Side-chain swaps in an antibody Fv modelled against an Lrp/AsnC family regulator

The target is an Lrp/AsnC family transcriptional regulator from Halobacteriales, possibly a single domain of it: MVRAFIMTRVETGHAEGVLAEVSGFERVTEAKVVAGDFDLVVEAEGEEVYDVLHSASNAIRGLTHVVDTKTYVCLE

The starting binder is an antibody Fv: VH: EVKLVESGGGLVKPGGSLKLSCAASGFLFAYYKMSWVRQTADKRLEWVASISTESKTYYSGSVKGRFTISRDIARNILYLQMSSLRSEDTAMYYCARAKGAKGGLDYWGQGTLVTVSA VL: DVVVTQTPLSLPVSLGDQASISCRSSQSLLSSSGYNYLEWYLQKPGQSPKLLIYKASNRDSGVPDRFSGSGSGTDFTLKISRVEAEDLGVYYCFQSFSDVQTFGGGTKLEIK

In silico complex, binder last:
């Protein structure tokens, strides 16, 4: 059980579309539009760190209209 | 628009083999857990198998060792290879998409019928 | 395997009645993150099953608010506050907590 938060910056006007896309990904447990330096906060879980990095972090980074991500893997 | 279309069902003798396909469209297939679920004539539902985004596979005890779930990400196709078929494998086989982490099966195909009979 | 048991198997109702269906799990479905991985599905005649409720209490998109899910751990309930004709069919609970996932036996909601 590995948890992570993925801070996501999105092109202006595309936050709700990206939210809808990421909310369906297998490893995403929660996603919210937020105010601040980032546009979304995405919570992810997996059995291993690879699951979170591959199936959540990299998946989000590869989406159209996603500008940047920063991933914080929880130490517990 | 999310679409799941199963194919490959048919009549097969006990001990035989059959490969089911599910053509998927309208979503980023690589990043969703996909499942096969079957329904017998008495309307009972049984989860059969799932494949994760990392290509880890999970099977019900009733099919483990006989069925193999796989996928072709480039073509957006989910597969179920069935071997050593038994009469109790007779069912409508549905392809289904899982929503999020351990979430529900939010889209289902129309199913393909498998009949195992001597 | 985790066993989920539905009651009743058949639920005759009049339109406008409240309906209540129980699902009991042989093991807790509550994750360490605080989520109950229990779902409810409706299969109308001639259709594939459709998701109603996920994580025990969250309605899927487009599901009317007369449907509500509740419960935690091992005991779960689906309520329909005012049954309509379009609600008739077979209801299934499903646990997605375990790697080996299981459906309940189904509850047929039908008109008296």
């Amino acid at each position: 059980m590995v948890r992570a938060f993925i801070m996501t910056r999105v092109e202006t006007g595309h936050a709700e579309g990206v939210l809808a896309e990421v909310s369906g990904f297998e490893r995403v447990t929660e996603a919210k539009v937020v105010a601040g330096d980032f546009d979304l906060v995405v919570e992810a879980e997996g059995e291993e760190v690879y699951d979170v990095l591959h199936s959540a972090s990299n998946a989000i980074r590869g989406l159209t209209h996603v500008v940047d991500t920063k991933t914080y893997v929880c130490l517990e | 628009e999310v679409k799941l279309v199963e194919s490959g069902g048919g009549l097969v003798k006990p001990g035989g083999s059959l490969k089911l396909s599910c053509a998927a469209s309208g979503f980023l297939f690589a990043y969703y857990k996909m499942s096969w679920v079957r329904q017998t004539a008495d309307k009972r539902l049984e989860w059969v198998a799932s494949i994760s985004t990392e290509s880890k596979t999970y099977y019900s005890g009733s099919v483990k060792g006989r069925f193999t779930i796989s996928r072709d990400i480039a073509r957006n196709i989910l597969y179920l290879q069935m071997s050593s078929l038994r009469s109790e494998d007779t069912a409508m086989y549905y392809c289904a998409r899982a929503k999020g982490a351990k979430g529900g099966l939010d889209y289902w195909g129309q199913g393909t019928l498998v009949t195992v009979s001597a | 395997d985790v066993v989920v048991t539905q009651t009743p198997l058949s639920l005759p109702v009049s339109l406008g009645d409240q309906a209540s269906i129980s699902c009991r799990s042989s093991q807790s479905l509550l994750s360490s993150s605080g989520y109950n991985y229990l779902e409810w599905y409706l299969q109308k005649p001639g259709q594939s099953p459709k998701l109603l409720i996920y994580k025990a209490s969250n309605r899927d998109s487009g599901v009317p608010d007369r449907f509500s899910g509740s419960g935690s751990g091992t005991d779960f309930t689906l309520k329909i506050s005012r049954v309509e004709a379009e609600d008739l069919g077979v209801y299934y609970c499903f646990q997605s907590f375990s790697d080996v996932q299981t459906f309940g036996g189904g509850t047929k909601l039908e008109i008296k």

All structures and changes in binding described here come from computational prediction, and none from laboratory measurement. Residues are numbered sequentially along each chain, without an antibody numbering scheme. Binder residues carry the prefix VH or VL, and unprefixed residues belong to the target.

The site is largely acidic. A target helix ending at G24 runs into the loop F25 to V28 and then into a strand. Alongside lie E47, E48 and a second helix bearing Y50, D51, S55 and A59. In the starting complex, CDR-H1 covers G24 and F25, CDR-H2 reaches from E26 and R27 to the second helix, and CDR-H3 hydrogen-bonds to the target backbone. Each candidate is made from the working design, the best so far, and is compared with it.

VL S32F is evaluated for its effect on binding, and the prediction is neutral. The CDR-L1 serine only grazes target M1, and the phenylalanine finds no lasting partner. An aromatic ring apparently adds little without a surface to settle on, and the swap is not kept.

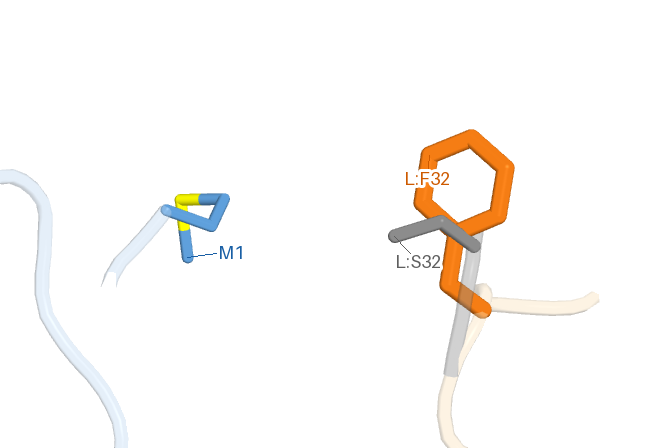
VL S32F is shown near target M1, with the old side chain gray, the new one orange and target residues blue. Each close-up shows one of several predicted models, with close polar atoms joined by dashes; only those that persist from model to model count as bonds in the text.

I'd call VH Y32N a loser for predicted binding. The CDR-H1 tyrosine rests against G24, where the absence of a side chain lets a flat ring approach the backbone. Asparagine only brushes G24, F25 and E26. Further off, VH E54 leaves Y50, and VH K56 loses its salt bridges to E48 and D51. Tyrosine stays.

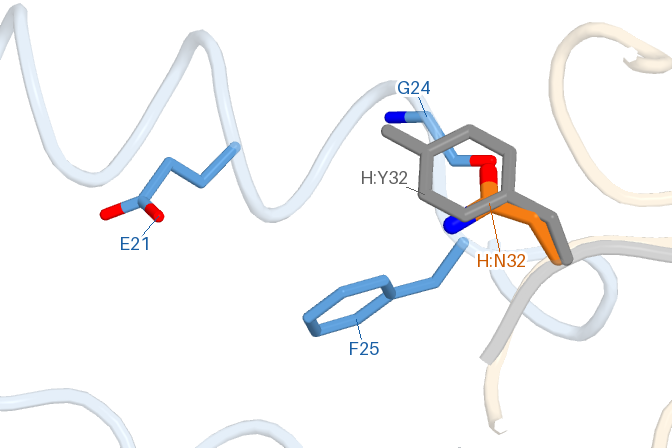
VH Y32N is shown with target E21, G24 and F25.

For binding to the target, VH E54S is predicted to be detrimental. This CDR-H2 glutamate forms a salt bridge with R27, hydrogen-bonds to S55 and lies against Y50 and D51, although it sits near the negative charges of E26 and D51. Serine retains only a faint contact with R27, and the bridges from VH K56 to E48 and D51 disappear. Any relief from repulsion seems too small to repay these losses, so the swap is dropped.

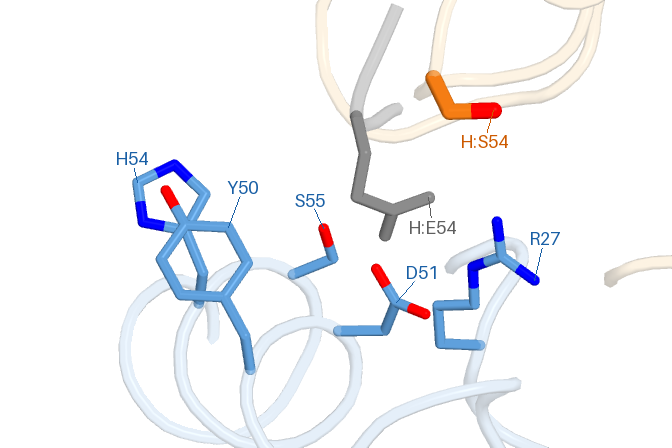
VH E54S is shown with target R27, Y50, D51, H54 and S55.

It seems from the modelling that the VH E54Y candidate binds far less strongly than the working design. It cannot be placed reliably on the target, so there are no new contacts to interpret. Tyrosine lacks the charge that pairs with R27 and may be too bulky beside the helix. Glutamate remains.

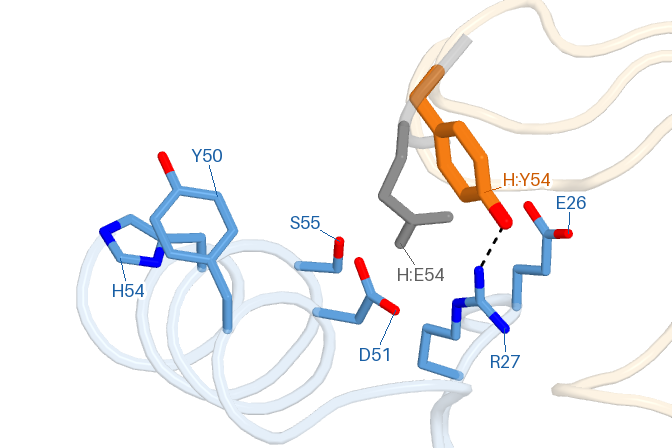
VH E54Y is shown with target E26, R27, Y50, D51, H54 and S55.

The computed outcome of VH S52G is a loss of binding. The serine makes only glancing contact with E26 and R27, and glycine still skims E26. Nearby, however, VH E54 comes away from Y50 and D51, while VL Y35 gains contact with E43. The serine may help hold CDR-H2 in a shape that flexible glycine relaxes, and it is retained.

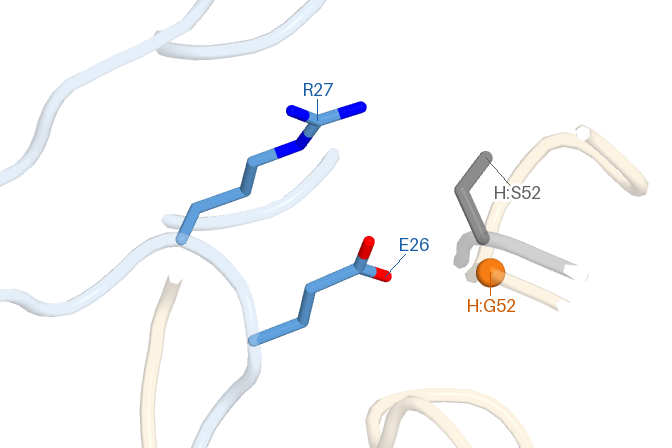
VH S52G is shown with target E26 and R27.

When VH T53S/E54D is evaluated for binding, the computed verdict is unfavorable. VH S53 keeps threonine's hydrogen bonds to E26 but leans on that residue instead of S55. Aspartate preserves the salt bridge to R27 but, being one methylene shorter than glutamate, no longer meets Y50, D51 or S55. VH K56 also loses E48 and D51, and VL S33 loses its hydrogen bond to E45. Shorter reach is a plausible cause, though this candidate cannot separate the swaps. The pair is set aside.

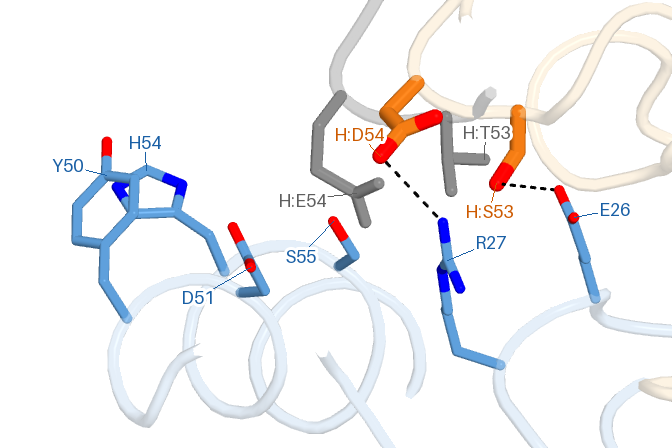
VH T53S/E54D is shown with target E26, R27, Y50, D51, H54 and S55.

I'd expect VH Y32S/E54R to be a heavy loser for binding. No dependable arrangement of the complex emerges. One swap removes the ring over G24, and the other puts a positive charge where an acid pairs with R27. Either could be responsible, and neither is kept.

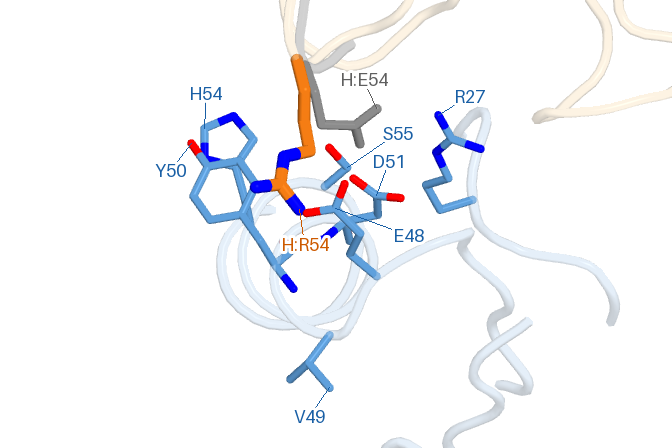
VH E54R is shown with target R27, E48, V49, Y50, D51, H54 and S55, with the candidate laid onto the earlier design's pose.

For modelled binding, VH S52N/E54S is detrimental. Asparagine, like the serine it replaces, hardly engages E26 and R27. VH S54 hydrogen-bonds to R27 but lacks glutamate's salt bridge and helix contacts, and VH K56 again parts from E48 and D51. The asparagine thus does not rescue VH E54S, and the working design stands.

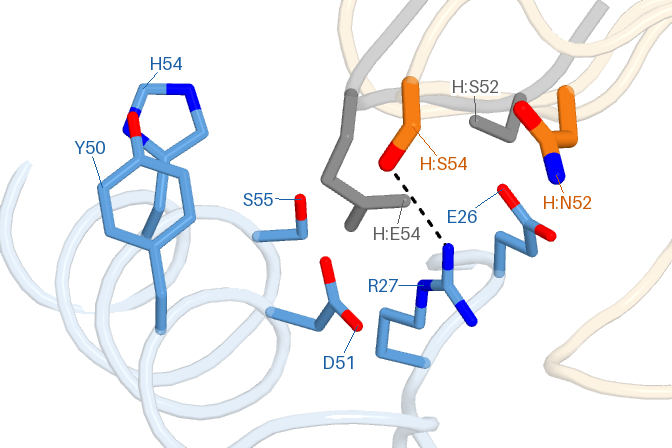
VH S52N/E54S is shown with target E26, R27, Y50, D51, H54 and S55.

The VL S33H candidate seems, by prediction, to bind about as strongly as the working design. Serine's hydrogen bond to E45 gives way to a marginal contact from histidine. That bond probably contributes little, as is common where water can replace a polar partner. The swap is not adopted.

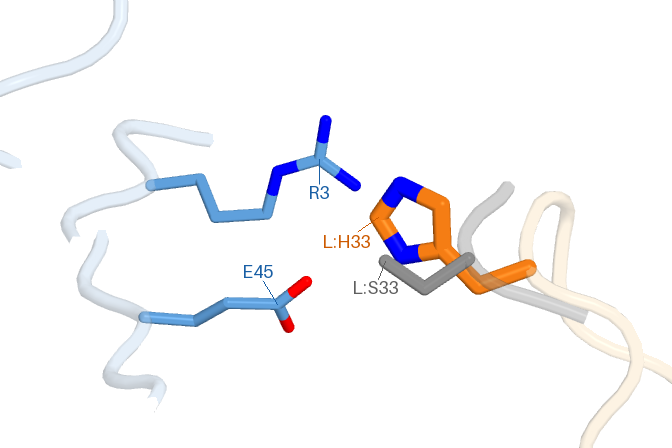
VL S33H is shown with target R3 and E45.

The predicted outcome of VH T53S alone is a gain in binding. Both threonine and serine hydrogen-bond to E26 through backbone and side chain, but where threonine merely presses against S55, serine hydrogen-bonds to it. Removing the methyl group may free the hydroxyl to serve both partners. This also points to the aspartate as the liability in VH T53S/E54D. The candidate becomes the working design.

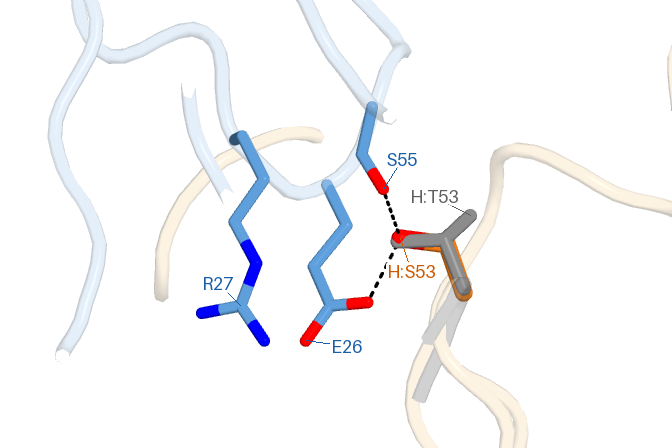
VH T53S is shown with target E26, R27 and S55.

VH S53K is assessed for its effect on binding, and the prediction is strongly unfavorable. The complex has no trustworthy geometry. Lysine might look suited to the acidic E26, but it replaces a compact hydroxyl linking E26 and S55 with a long chain that probably does not fit. Serine stays.

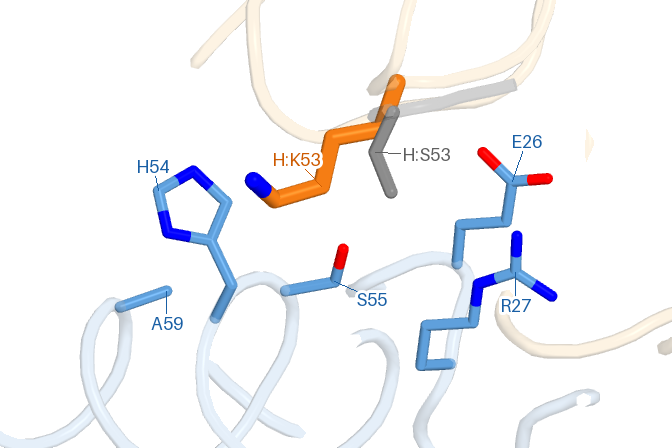
VH S53K is shown with target E26, R27, H54, S55 and A59.

I'd call VH Y32L a loser for computed binding. Leucine only skirts G24 and E26, and VH L28 loses contact with F25, although VH Y31 picks up S55. Hydrophobicity alone appears not to replace tyrosine's broad, flat contact with G24, and the swap is discarded.

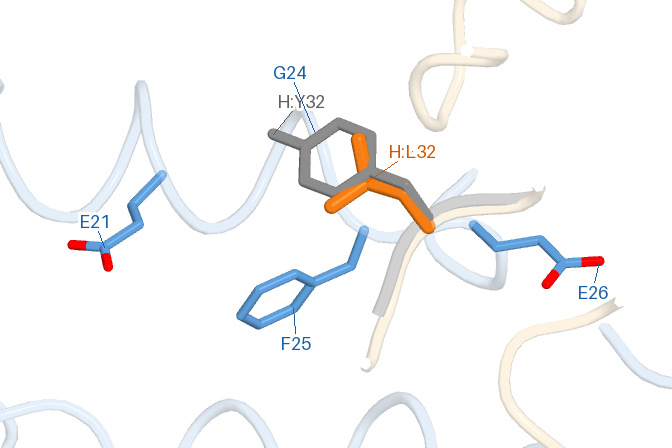
VH Y32L is shown with target E21, G24, F25 and E26.

For binding to the target, VH K33H/S53H is expected to be severely detrimental. Both original side chains engage E26, the lysine by packing and the serine by hydrogen bonding. With the histidines, no reliable complex is found. Two rigid rings may crowd this spot, but their separate effects are unknown. Neither is carried forward.

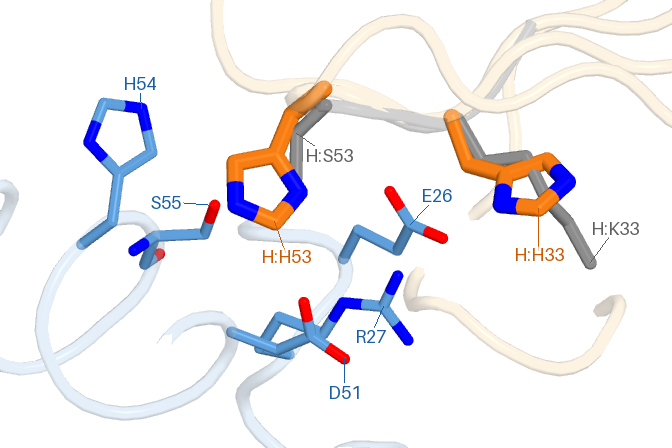
VH K33H/S53H is shown with target E26, R27, D51, H54 and S55, with the candidate laid onto the earlier design's pose.

It seems from the prediction that the VH K99H/VL S33R candidate binds far more strongly than the working design. In CDR-H3, lysine scarcely reaches G24, whereas histidine lies against S23 and G24 and hydrogen-bonds to the S23 backbone. VH A101 shifts a backbone hydrogen bond from E26 to S23 and its packing from T29 to S23. VH Y32 gains F25, while VH K56 loses E48. In CDR-L1, arginine trades serine's bond to E45 for contact with R3, despite their like charges. The closer fit around the helix end is an attractive explanation, but neither swap is tested alone. Both enter the working design.

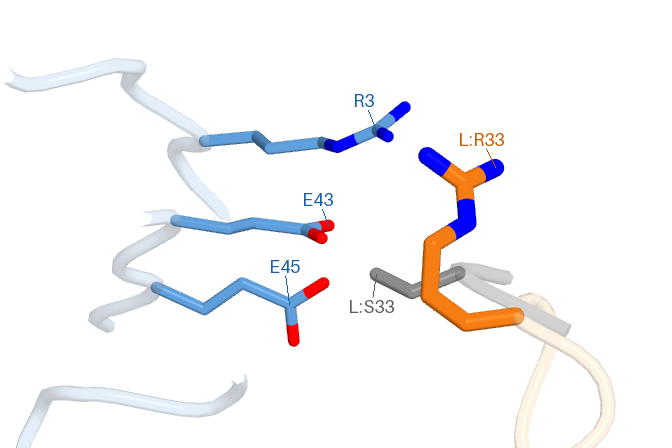
VL S33R is shown with target R3, E43 and E45.

The modelled outcome of VH S52G/G100Q is a large loss of binding. Glutamine keeps glycine's backbone hydrogen bond to G24 and adds contact with E26. VH G52 only grazes E26, and VH E54 loses both its salt bridge to R27 and its packing against D51. This echoes the disturbance from VH S52G alone, though the glutamine's share is uncertain. Both swaps are dropped.

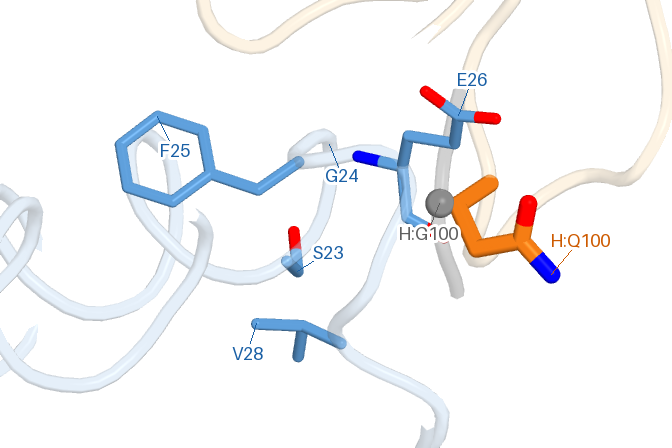
VH G100Q is shown with target S23, G24, F25, E26 and V28.

VH Y32S is evaluated for binding, and the computed call is unfavorable. Tyrosine now covers both G24 and F25, whereas serine makes only slight contact with G24 and E26. The bridge from VH K56 to D51 also goes. Like asparagine and leucine, serine seems unable to stand in for the ring, so tyrosine is kept.

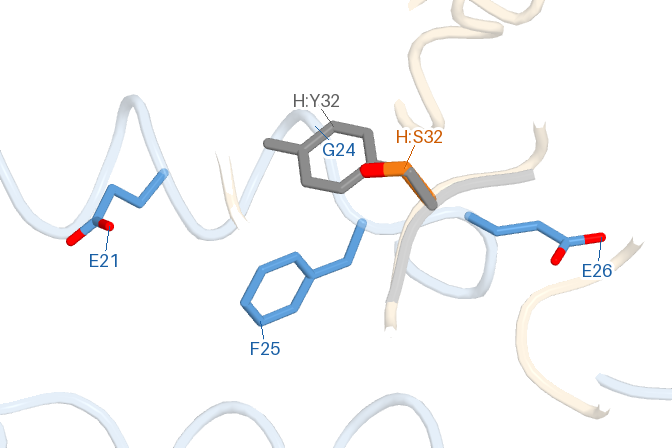
VH Y32S is shown with target E21, G24, F25 and E26.

I'd call VH K33Y/S52G a major loser for predicted binding. Tyrosine sits against E26 as lysine does, and glycine loses serine's light touch on R27. VH E54 loses its salt bridge to R27, and the positive VH K56 now lies near that arginine. A rearranged CDR-H2 may be exchanging attraction for repulsion, but the loss cannot be assigned to one swap. The working design is unchanged.

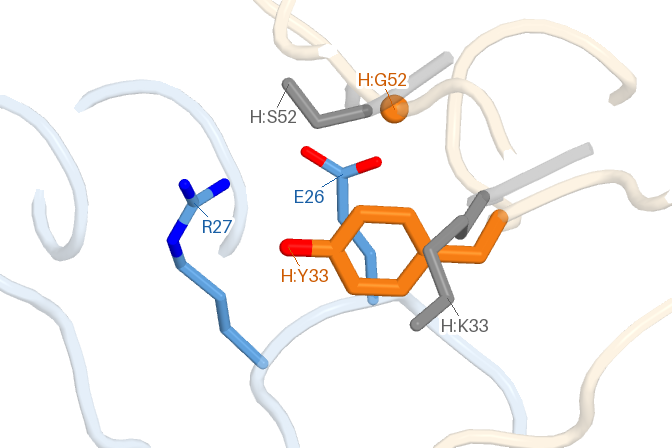
VH K33Y/S52G is shown with target E26 and R27.

For binding to the target, VH A101V is predicted to be beneficial. Valine preserves alanine's backbone hydrogen bonds to S23 and V28 and extends its packing from S23 to V28, T29 and E30. The two extra methyl groups appear to fill available space without unseating CDR-H3. The swap is kept.

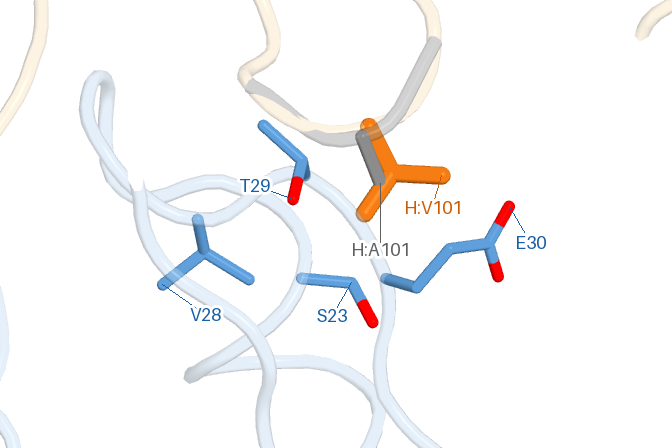
VH A101V is shown with target S23, V28, T29 and E30.

The best design overall carries VH T53S/K99H/A101V and VL S33R. Its interface is modelled with confidence, and its predicted binding is far better than that of the starting Fv.

Its sequence is: VH: EVKLVESGGGLVKPGGSLKLSCAASGFLFAYYKMSWVRQTADKRLEWVASISSESKTYYSGSVKGRFTISRDIARNILYLQMSSLRSEDTAMYYCARAHGVKGGLDYWGQGTLVTVSA VL: DVVVTQTPLSLPVSLGDQASISCRSSQSLLSSRGYNYLEWYLQKPGQSPKLLIYKASNRDSGVPDRFSGSGSGTDFTLKISRVEAEDLGVYYCFQSFSDVQTFGGGTKLEIK

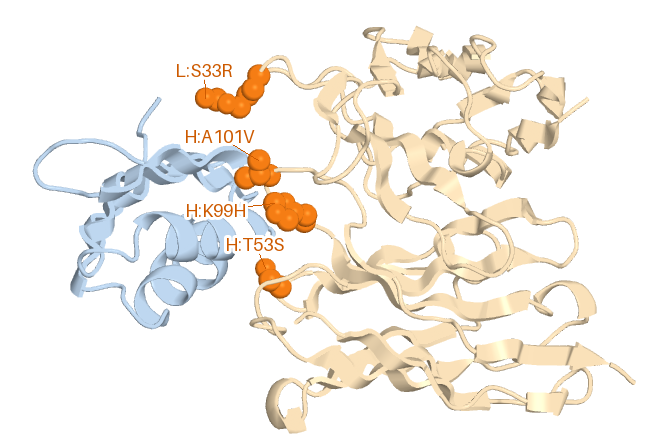
The whole final complex is shown with the target pale blue, the binder pale orange and the side chains that differ from the start as orange spheres.

The predictions favor a binder that fits closely along target S23 to E30 and hydrogen-bonds to its backbone through VH Y31 and CDR-H3. They prefer tyrosine at VH 32, over G24 and F25, and the compact, branched valine at VH 101. Histidine at VH 99 and arginine at VL 33 are favored as a pair, with the histidine at S23 and the arginine forming a salt bridge to E45 in the final complex. In CDR-H2 they favor serine at VH 52, a small hydroxyl at VH 53 between E26 and S55, and glutamate at VH 54, which has both the charge for R27 and the reach for the adjacent helix. VH K56, never itself swapped, pairs with E47 and D51.

The predictions argue against removing the ring at VH 32, placing glycine at VH 52, putting a large residue at VH 53, or shortening, neutralizing or reversing the acid at VH 54. Replacements of VH K33 and VH G100 occur only alongside other swaps, so the case against them is weaker. Although the site is acidic overall, what it favors at each position is a side chain matched in size and charge to its immediate neighbors.